The binder covers a surface made largely of loops on a TFIIB-type zinc ribbon-containing protein from Bacillota. Aromatic side chains and cysteines lie within this patch, along with accessible backbone groups, aspartates and a short stretch of helix.

Target sequence: MAITKQIPIPADLDGYILLKCPYCKEFFKLKASDIKAEEYYQIWCPSCGFIADNYHTDEVYDLAENMAINIFNDLIFDELNKMSKKVNRNNKYIKLETGKKPKALPENPIKSRIDLLEIQTYKCCNKKVKISPLVKFTVSYCPFCGRDYDEYR

The binder is a 90-residue minibinder that meets this surface with its N-terminal loop and its second and third helices.

Starting sequence: MRLRLLTPAEYEALKRNAASKAERQALRDHEERMRIFARLRELAAKIERLAPYVDSSEEARREYERALRQYKRTKMRQIRLREKIKRRQQ

All structures and outcomes here are computed, and none has been measured in a binding experiment. Each variant makes one edit to the parent sequence, meaning the best design up to that point.

The first variant changes Leu5 to Arg in the binder's N-terminal loop, where the leucine rests against target Tyr23. The edit seems to hurt predicted binding. The variant cannot be placed on the target with confidence, so the arginine's contacts are unknown. A charged group is probably a poor substitute for a hydrophobic side chain beside this ring.

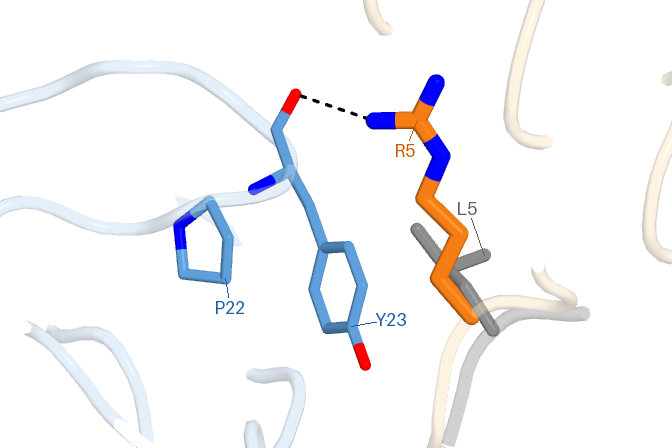
Leu5 to Arg near target Pro22 and Tyr23, with the old side chain in gray, the new one in orange and target residues in blue. These views use one predicted model apiece and draw its polar contacts as dashes; the description keeps to bonds found in a majority of the models.

Ile79 to Lys alters a residue in the binder's third helix that lies against target Val139, Tyr141 and Asp148. Compared with the parent sequence, it produces far tighter predicted binding. The lysine concentrates its contact on Asp148 and forms a salt bridge with it, while binder Leu68 loses touch with target Phe137. A long side chain with a polar tip likely suits the neighboring carboxylate better than a branched hydrocarbon does. Lys79 is carried forward.

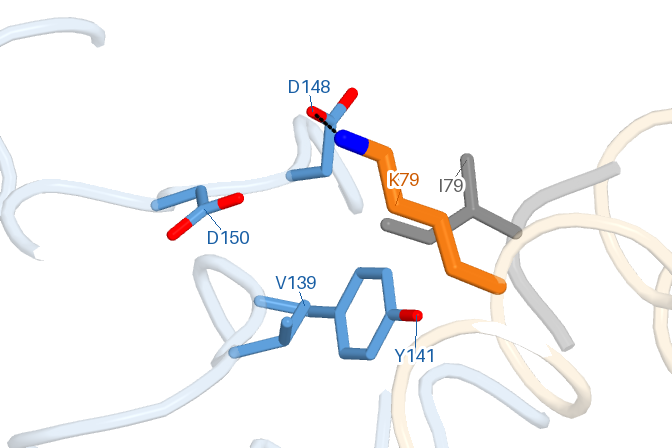
Ile79 to Lys, with target Val139, Tyr141, Asp148 and Asp150.

Leu5 to Trp enlarges the binder's loop leucine, which now touches target Tyr23 and Phe50. With this edit, the binder is expected to bind about as tightly. Tryptophan keeps those partners and reaches target Cys48, but binder Leu3 stops packing against target Ile51. The site appears to accept a larger hydrophobic group without rewarding it, and Leu5 stays.

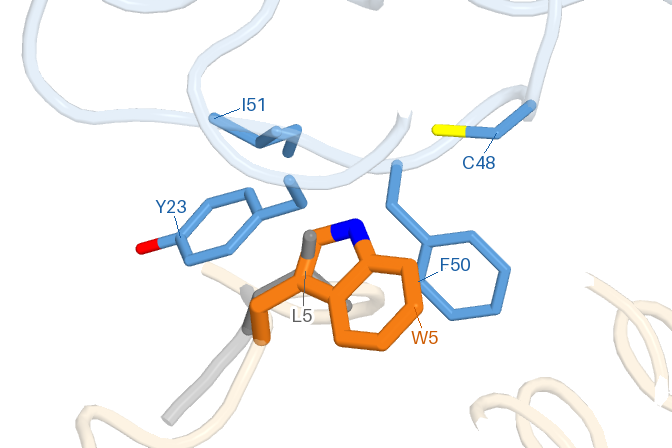
Leu5 to Trp, with target Tyr23, Cys48, Phe50 and Ile51.

Ile85 to Val shortens a side chain near the end of the binder's third helix, where isoleucine leans on target Phe50. The change seems to do little to predicted binding. Valine has no lasting contact with the target, which suggests that this particular touch on the ring contributes little. The edit is not kept.

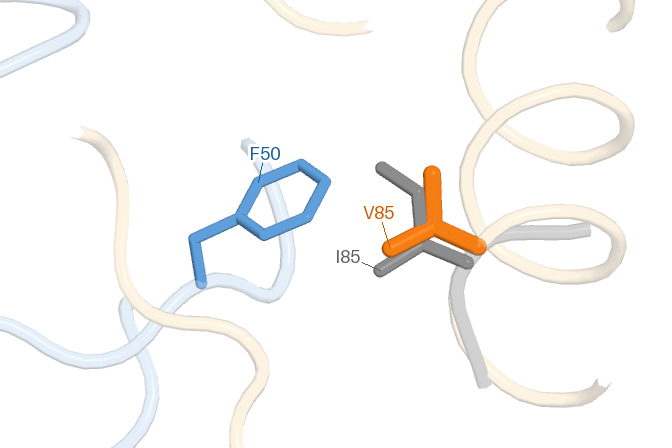
Ile85 to Val, with target Phe50.

Lys79 to Ser replaces the binder lysine that forms a salt bridge with target Asp148. Relative to the parent sequence, it gives looser modelled binding. Serine hydrogen-bonds to Asp148 and touches target Tyr141. Polarity alone is apparently not enough here, and the reach of a longer side chain may matter too. Lys79 remains.

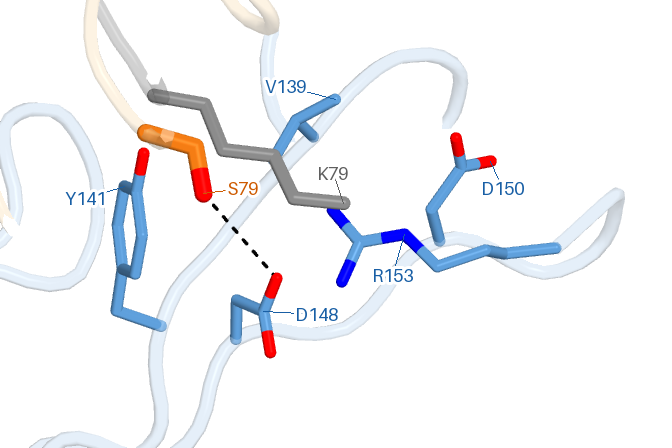
Lys79 to Ser, with target Val139, Tyr141, Asp148, Asp150 and Arg153.

Gln78 to Met edits the adjacent position in the third helix, where the binder's glutamine sits against target Cys48. With methionine, the binder is expected to bind far less tightly. It adopts a different pose, in which Met78 meets target Thr138. The original arrangement may accommodate methionine poorly, though the contacts do not show why. The parent sequence keeps Gln78.

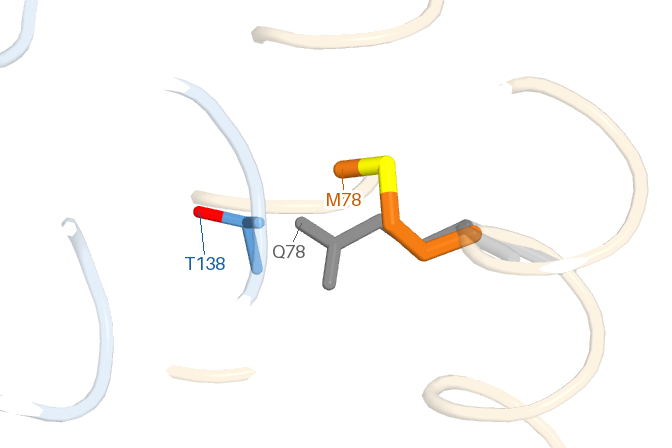
Gln78 to Met, with target Thr138 and the parent binder overlaid on the variant's pose.

Arg82 to Ala trims a long side chain in the binder's third helix. The arginine lies along target Gly49, Phe50 and Tyr141 and hydrogen-bonds to the backbone of target Gly49 and Gly146. The edit seems to hurt predicted binding badly. Alanine makes no stable contact with the target, and binder Leu3 loses its packing against target Ile51. A methyl group presumably cannot replace either the arginine's reach or its hydrogen bonds, and the edit is dropped.

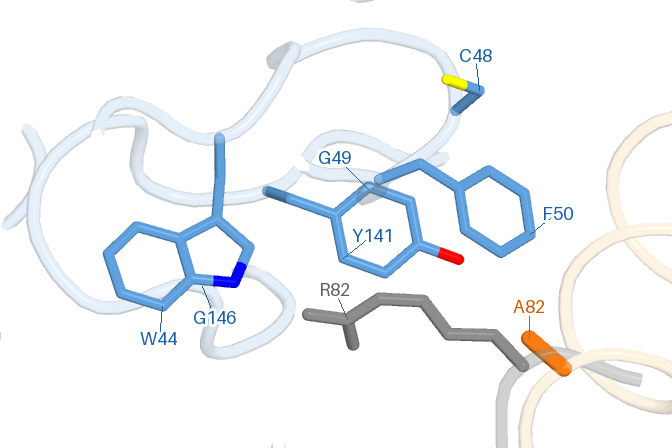
Arg82 to Ala, with target Trp44, Cys48, Gly49, Phe50, Tyr141 and Gly146.

Arg82 to Leu puts a sizeable hydrophobic group where the binder's arginine meets those same glycines and rings. Compared with the parent sequence, it produces much looser predicted binding. Leucine still touches target Gly49, Phe50 and Tyr141, but its side chain cannot donate hydrogen bonds. The backbone hydrogen bond between binder Leu3 and target Ile51 also disappears. Since the local packing survives, the arginine's polar head looks like the important part, and Arg82 stays.

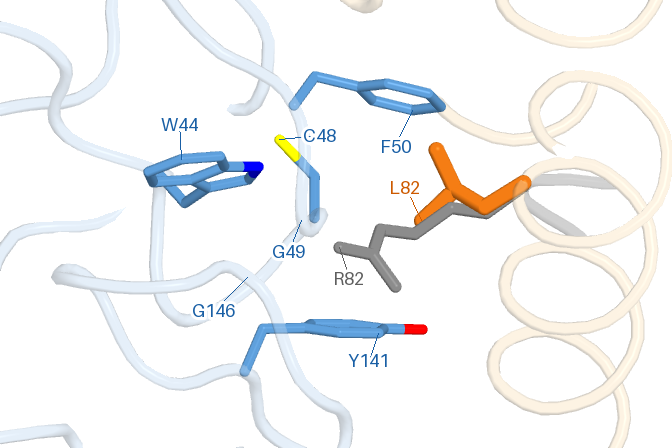
Arg82 to Leu, with target Trp44, Cys48, Gly49, Phe50, Tyr141 and Gly146.

Arg82 to Ile exchanges the same backbone-bonding arginine for a beta-branched residue. With it, the binder is expected to bind much less tightly. Isoleucine reaches target Phe50 and Tyr141 but neither glycine. Covering the rings again seems unable to make up for the missing hydrogen bonds, and the parent sequence is unchanged.

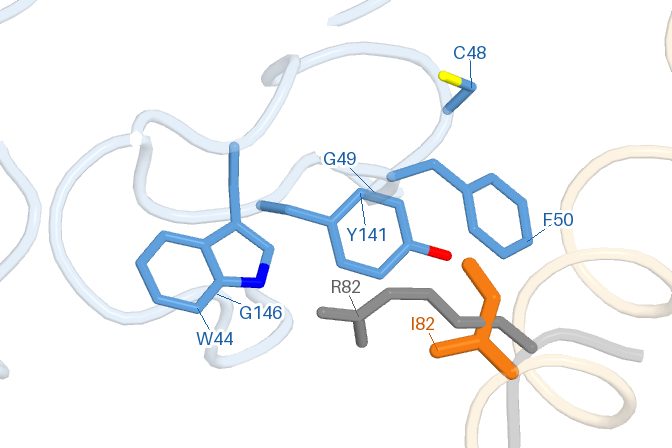
Arg82 to Ile, with target Trp44, Cys48, Gly49, Phe50, Tyr141 and Gly146.

Arg33 to Met falls in the binder's second helix, where the arginine rests on target Phe50. The change seems to help predicted binding. Methionine rests on the same ring, and other contacts shift. Binder Arg4 now packs against target Ile51 while binder Leu3 ceases to, binder Arg41 hydrogen-bonds to the backbone of target Cys24, and binder Lys75 reaches target Thr138. Arg33 has no polar partner on the target, so a flexible nonpolar chain plausibly fits better, although the gain may partly come through those shifts. Met33 joins Lys79 in the parent sequence.

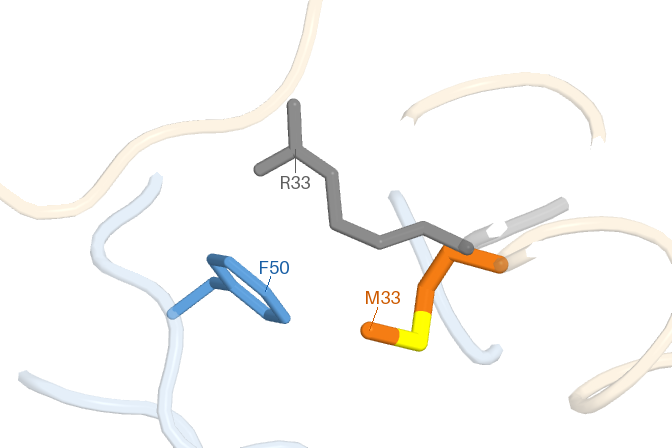
Arg33 to Met, with target Phe50.

Arg82 to Val is made on this new parent sequence, whose arginine still bonds to target Gly49 and Gly146 and lies against Phe50 and Tyr141. The edit yields looser computed binding and is not kept. Valine touches only Phe50. Binder Gln78 trades its hydrogen bonds to target Cys48 and Tyr141 for one to the backbone of target Ser47, and binder Arg41 lets go of target Cys24. New contacts from binder Arg2 to target Ile51 and from binder Lys79 to target Val139 apparently fail to offset the loss of the arginine's bonds.

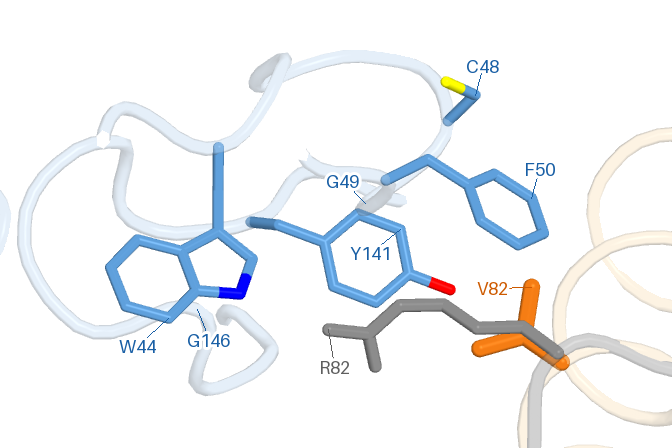
Arg82 to Val, with target Trp44, Cys48, Gly49, Phe50, Tyr141 and Gly146.

Arg4 to Phe changes a binder loop residue that touches target Ile51 and forms a salt bridge with target Asp53. With phenylalanine, the binder is expected to bind about as tightly. The ring keeps the Ile51 contact and gives up the salt bridge. Either that charge pair is worth little or nonpolar packing compensates for it. Arg4 stays.

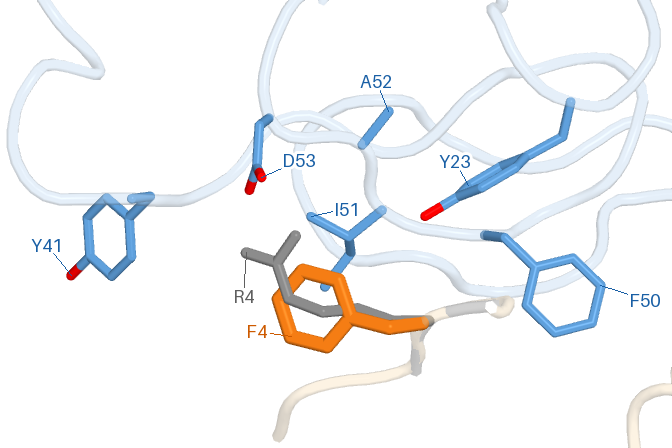
Arg4 to Phe, with target Tyr23, Tyr41, Phe50, Ile51, Ala52 and Asp53.

Lys79 to Tyr puts an aromatic residue in place of the binder lysine paired with target Asp148. The edit seems to make little difference to predicted binding, and Lys79 is retained. Tyrosine lies against target Val139, Tyr141 and Asp148 with no salt bridge, so a positive charge appears dispensable. These are also the partners of the starting isoleucine, and contacts alone do not explain why the two fare differently. What tyrosine shares with lysine is length and a polar tip, which may be what counts.

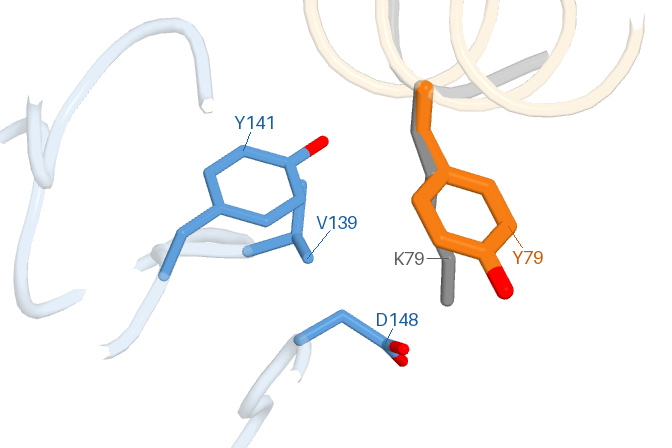
Lys79 to Tyr, with target Val139, Tyr141 and Asp148.

Gln78 to Leu replaces a binder glutamine that, in the current parent sequence, sits against target Cys48 and hydrogen-bonds to its backbone and to target Tyr141. It produces roughly equivalent modelled binding. Leucine keeps the Cys48 packing without those hydrogen bonds, and binder Arg41 loses its bond to target Cys24. Fitting against Cys48 may therefore matter more than polarity, consistent with the methionine variant, which leaves that contact. The edit is not adopted.

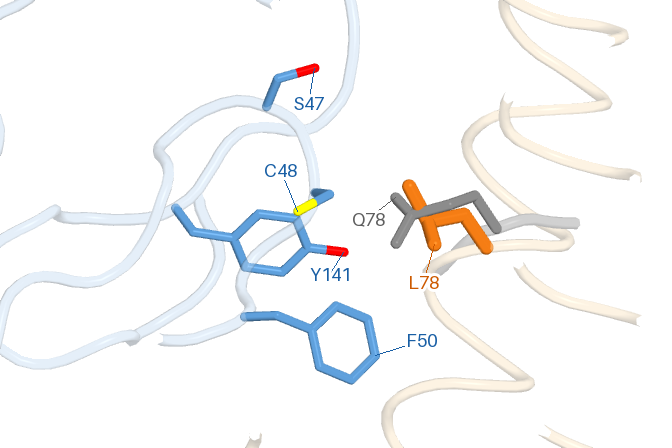
Gln78 to Leu, with target Ser47, Cys48, Phe50 and Tyr141.

Met1 to Leu changes the binder's first residue, which has no consistent contact with the target. This variant is expected to bind about as tightly as the parent sequence. Leucine only grazes target Gln42, probably too lightly to matter at the end of the chain, and Met1 stays.

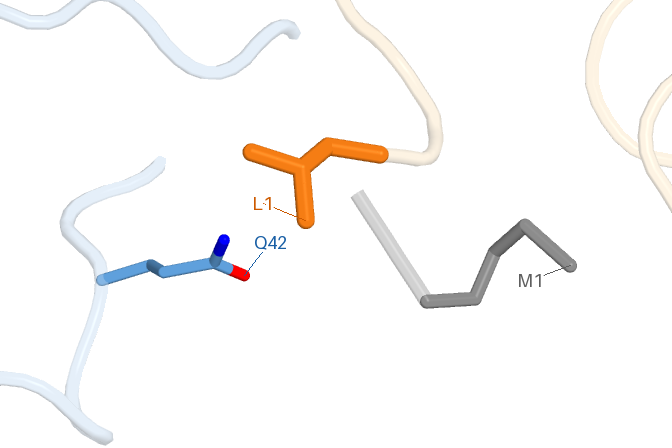
Met1 to Leu, with target Gln42 and the parent binder overlaid on the variant's pose.

Arg2 to Met removes a charge from the binder's loop, where the arginine brushes target Gln42 and Ile51. The change seems to leave predicted binding much as it is. Methionine makes only faint contact with Ile51, while binder Lys79 picks up target Val139. The position looks too peripheral for this swap to count, and Arg2 is retained.

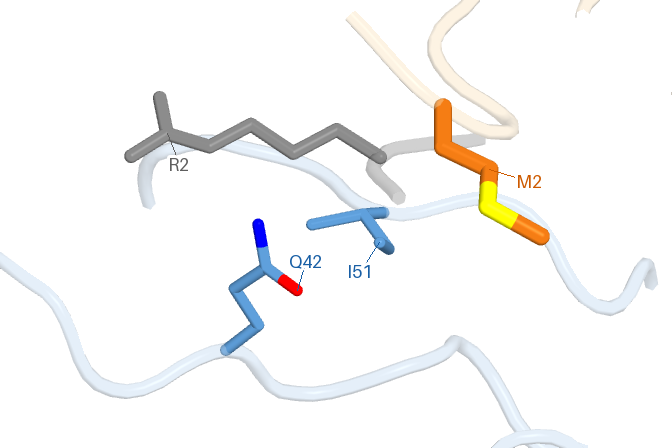
Arg2 to Met, with target Gln42 and Ile51.

Ile85 to Met gives the binder a more flexible side chain where isoleucine meets target Phe50. Against the parent sequence, it produces similar computed binding. Methionine holds the Phe50 contact, and binder Arg41 no longer touches target Lys25. Together with the valine result, this suggests a tolerant position at the edge of the interface. Ile85 remains.

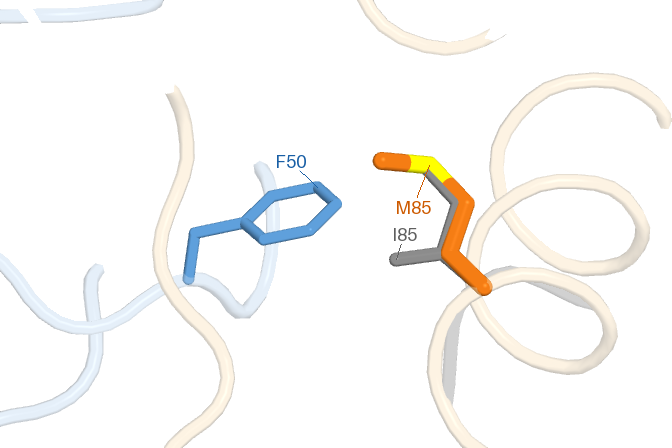
Ile85 to Met, with target Phe50.

Leu6 to Phe enlarges a binder loop residue that just skims target Tyr23. With phenylalanine, the binder is expected to bind about as tightly. The ring's contact with Tyr23 is similarly faint, so the added bulk likely buries little new surface. The edit is left out.

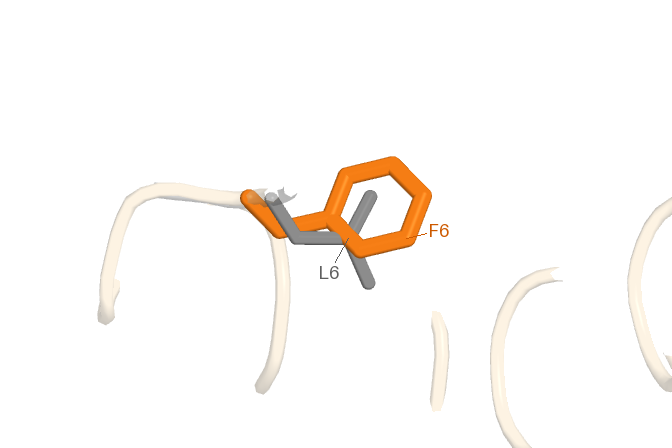
Leu6 to Phe, with no target residue near enough to be drawn.

The best design overall carries Ile79 to Lys and Arg33 to Met. It is predicted to bind far better than the starting sequence, and its interface is modelled with confidence.

Final sequence: MRLRLLTPAEYEALKRNAASKAERQALRDHEEMMRIFARLRELAAKIERLAPYVDSSEEARREYERALRQYKRTKMRQKRLREKIKRRQQ

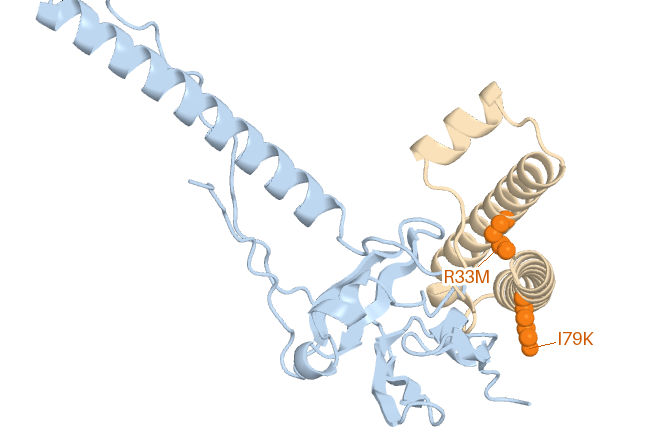
The whole final complex, with the target in pale blue, the binder in pale orange, and binder Met33 and Lys79 side chains as orange spheres.

For this target, the predictions most consistently favor arginine at binder position 82, where it lies against target Phe50 and Tyr141 while bonding to the backbone of target Gly49 and Gly146. They also favor a long, polar-tipped side chain at binder position 79 beside target Asp148, with lysine and tyrosine about equal. Binder position 78 does best with a residue that stays against target Cys48, either glutamine or leucine. At binder positions 33 and 5 the preference is hydrophobic: methionine at 33 on target Phe50, and leucine or tryptophan at 5 on target Tyr23.

The predictions count against alanine or branched hydrophobic residues at binder position 82, isoleucine or serine at 79, methionine at 78, and arginine at 5 or 33. The edits tried at binder positions 1, 2, 4, 6 and 85 make little computed difference. Binder Phe37, Ile47, Tyr71 and Lys75 also sit in the interface, but no variant tests what they contribute.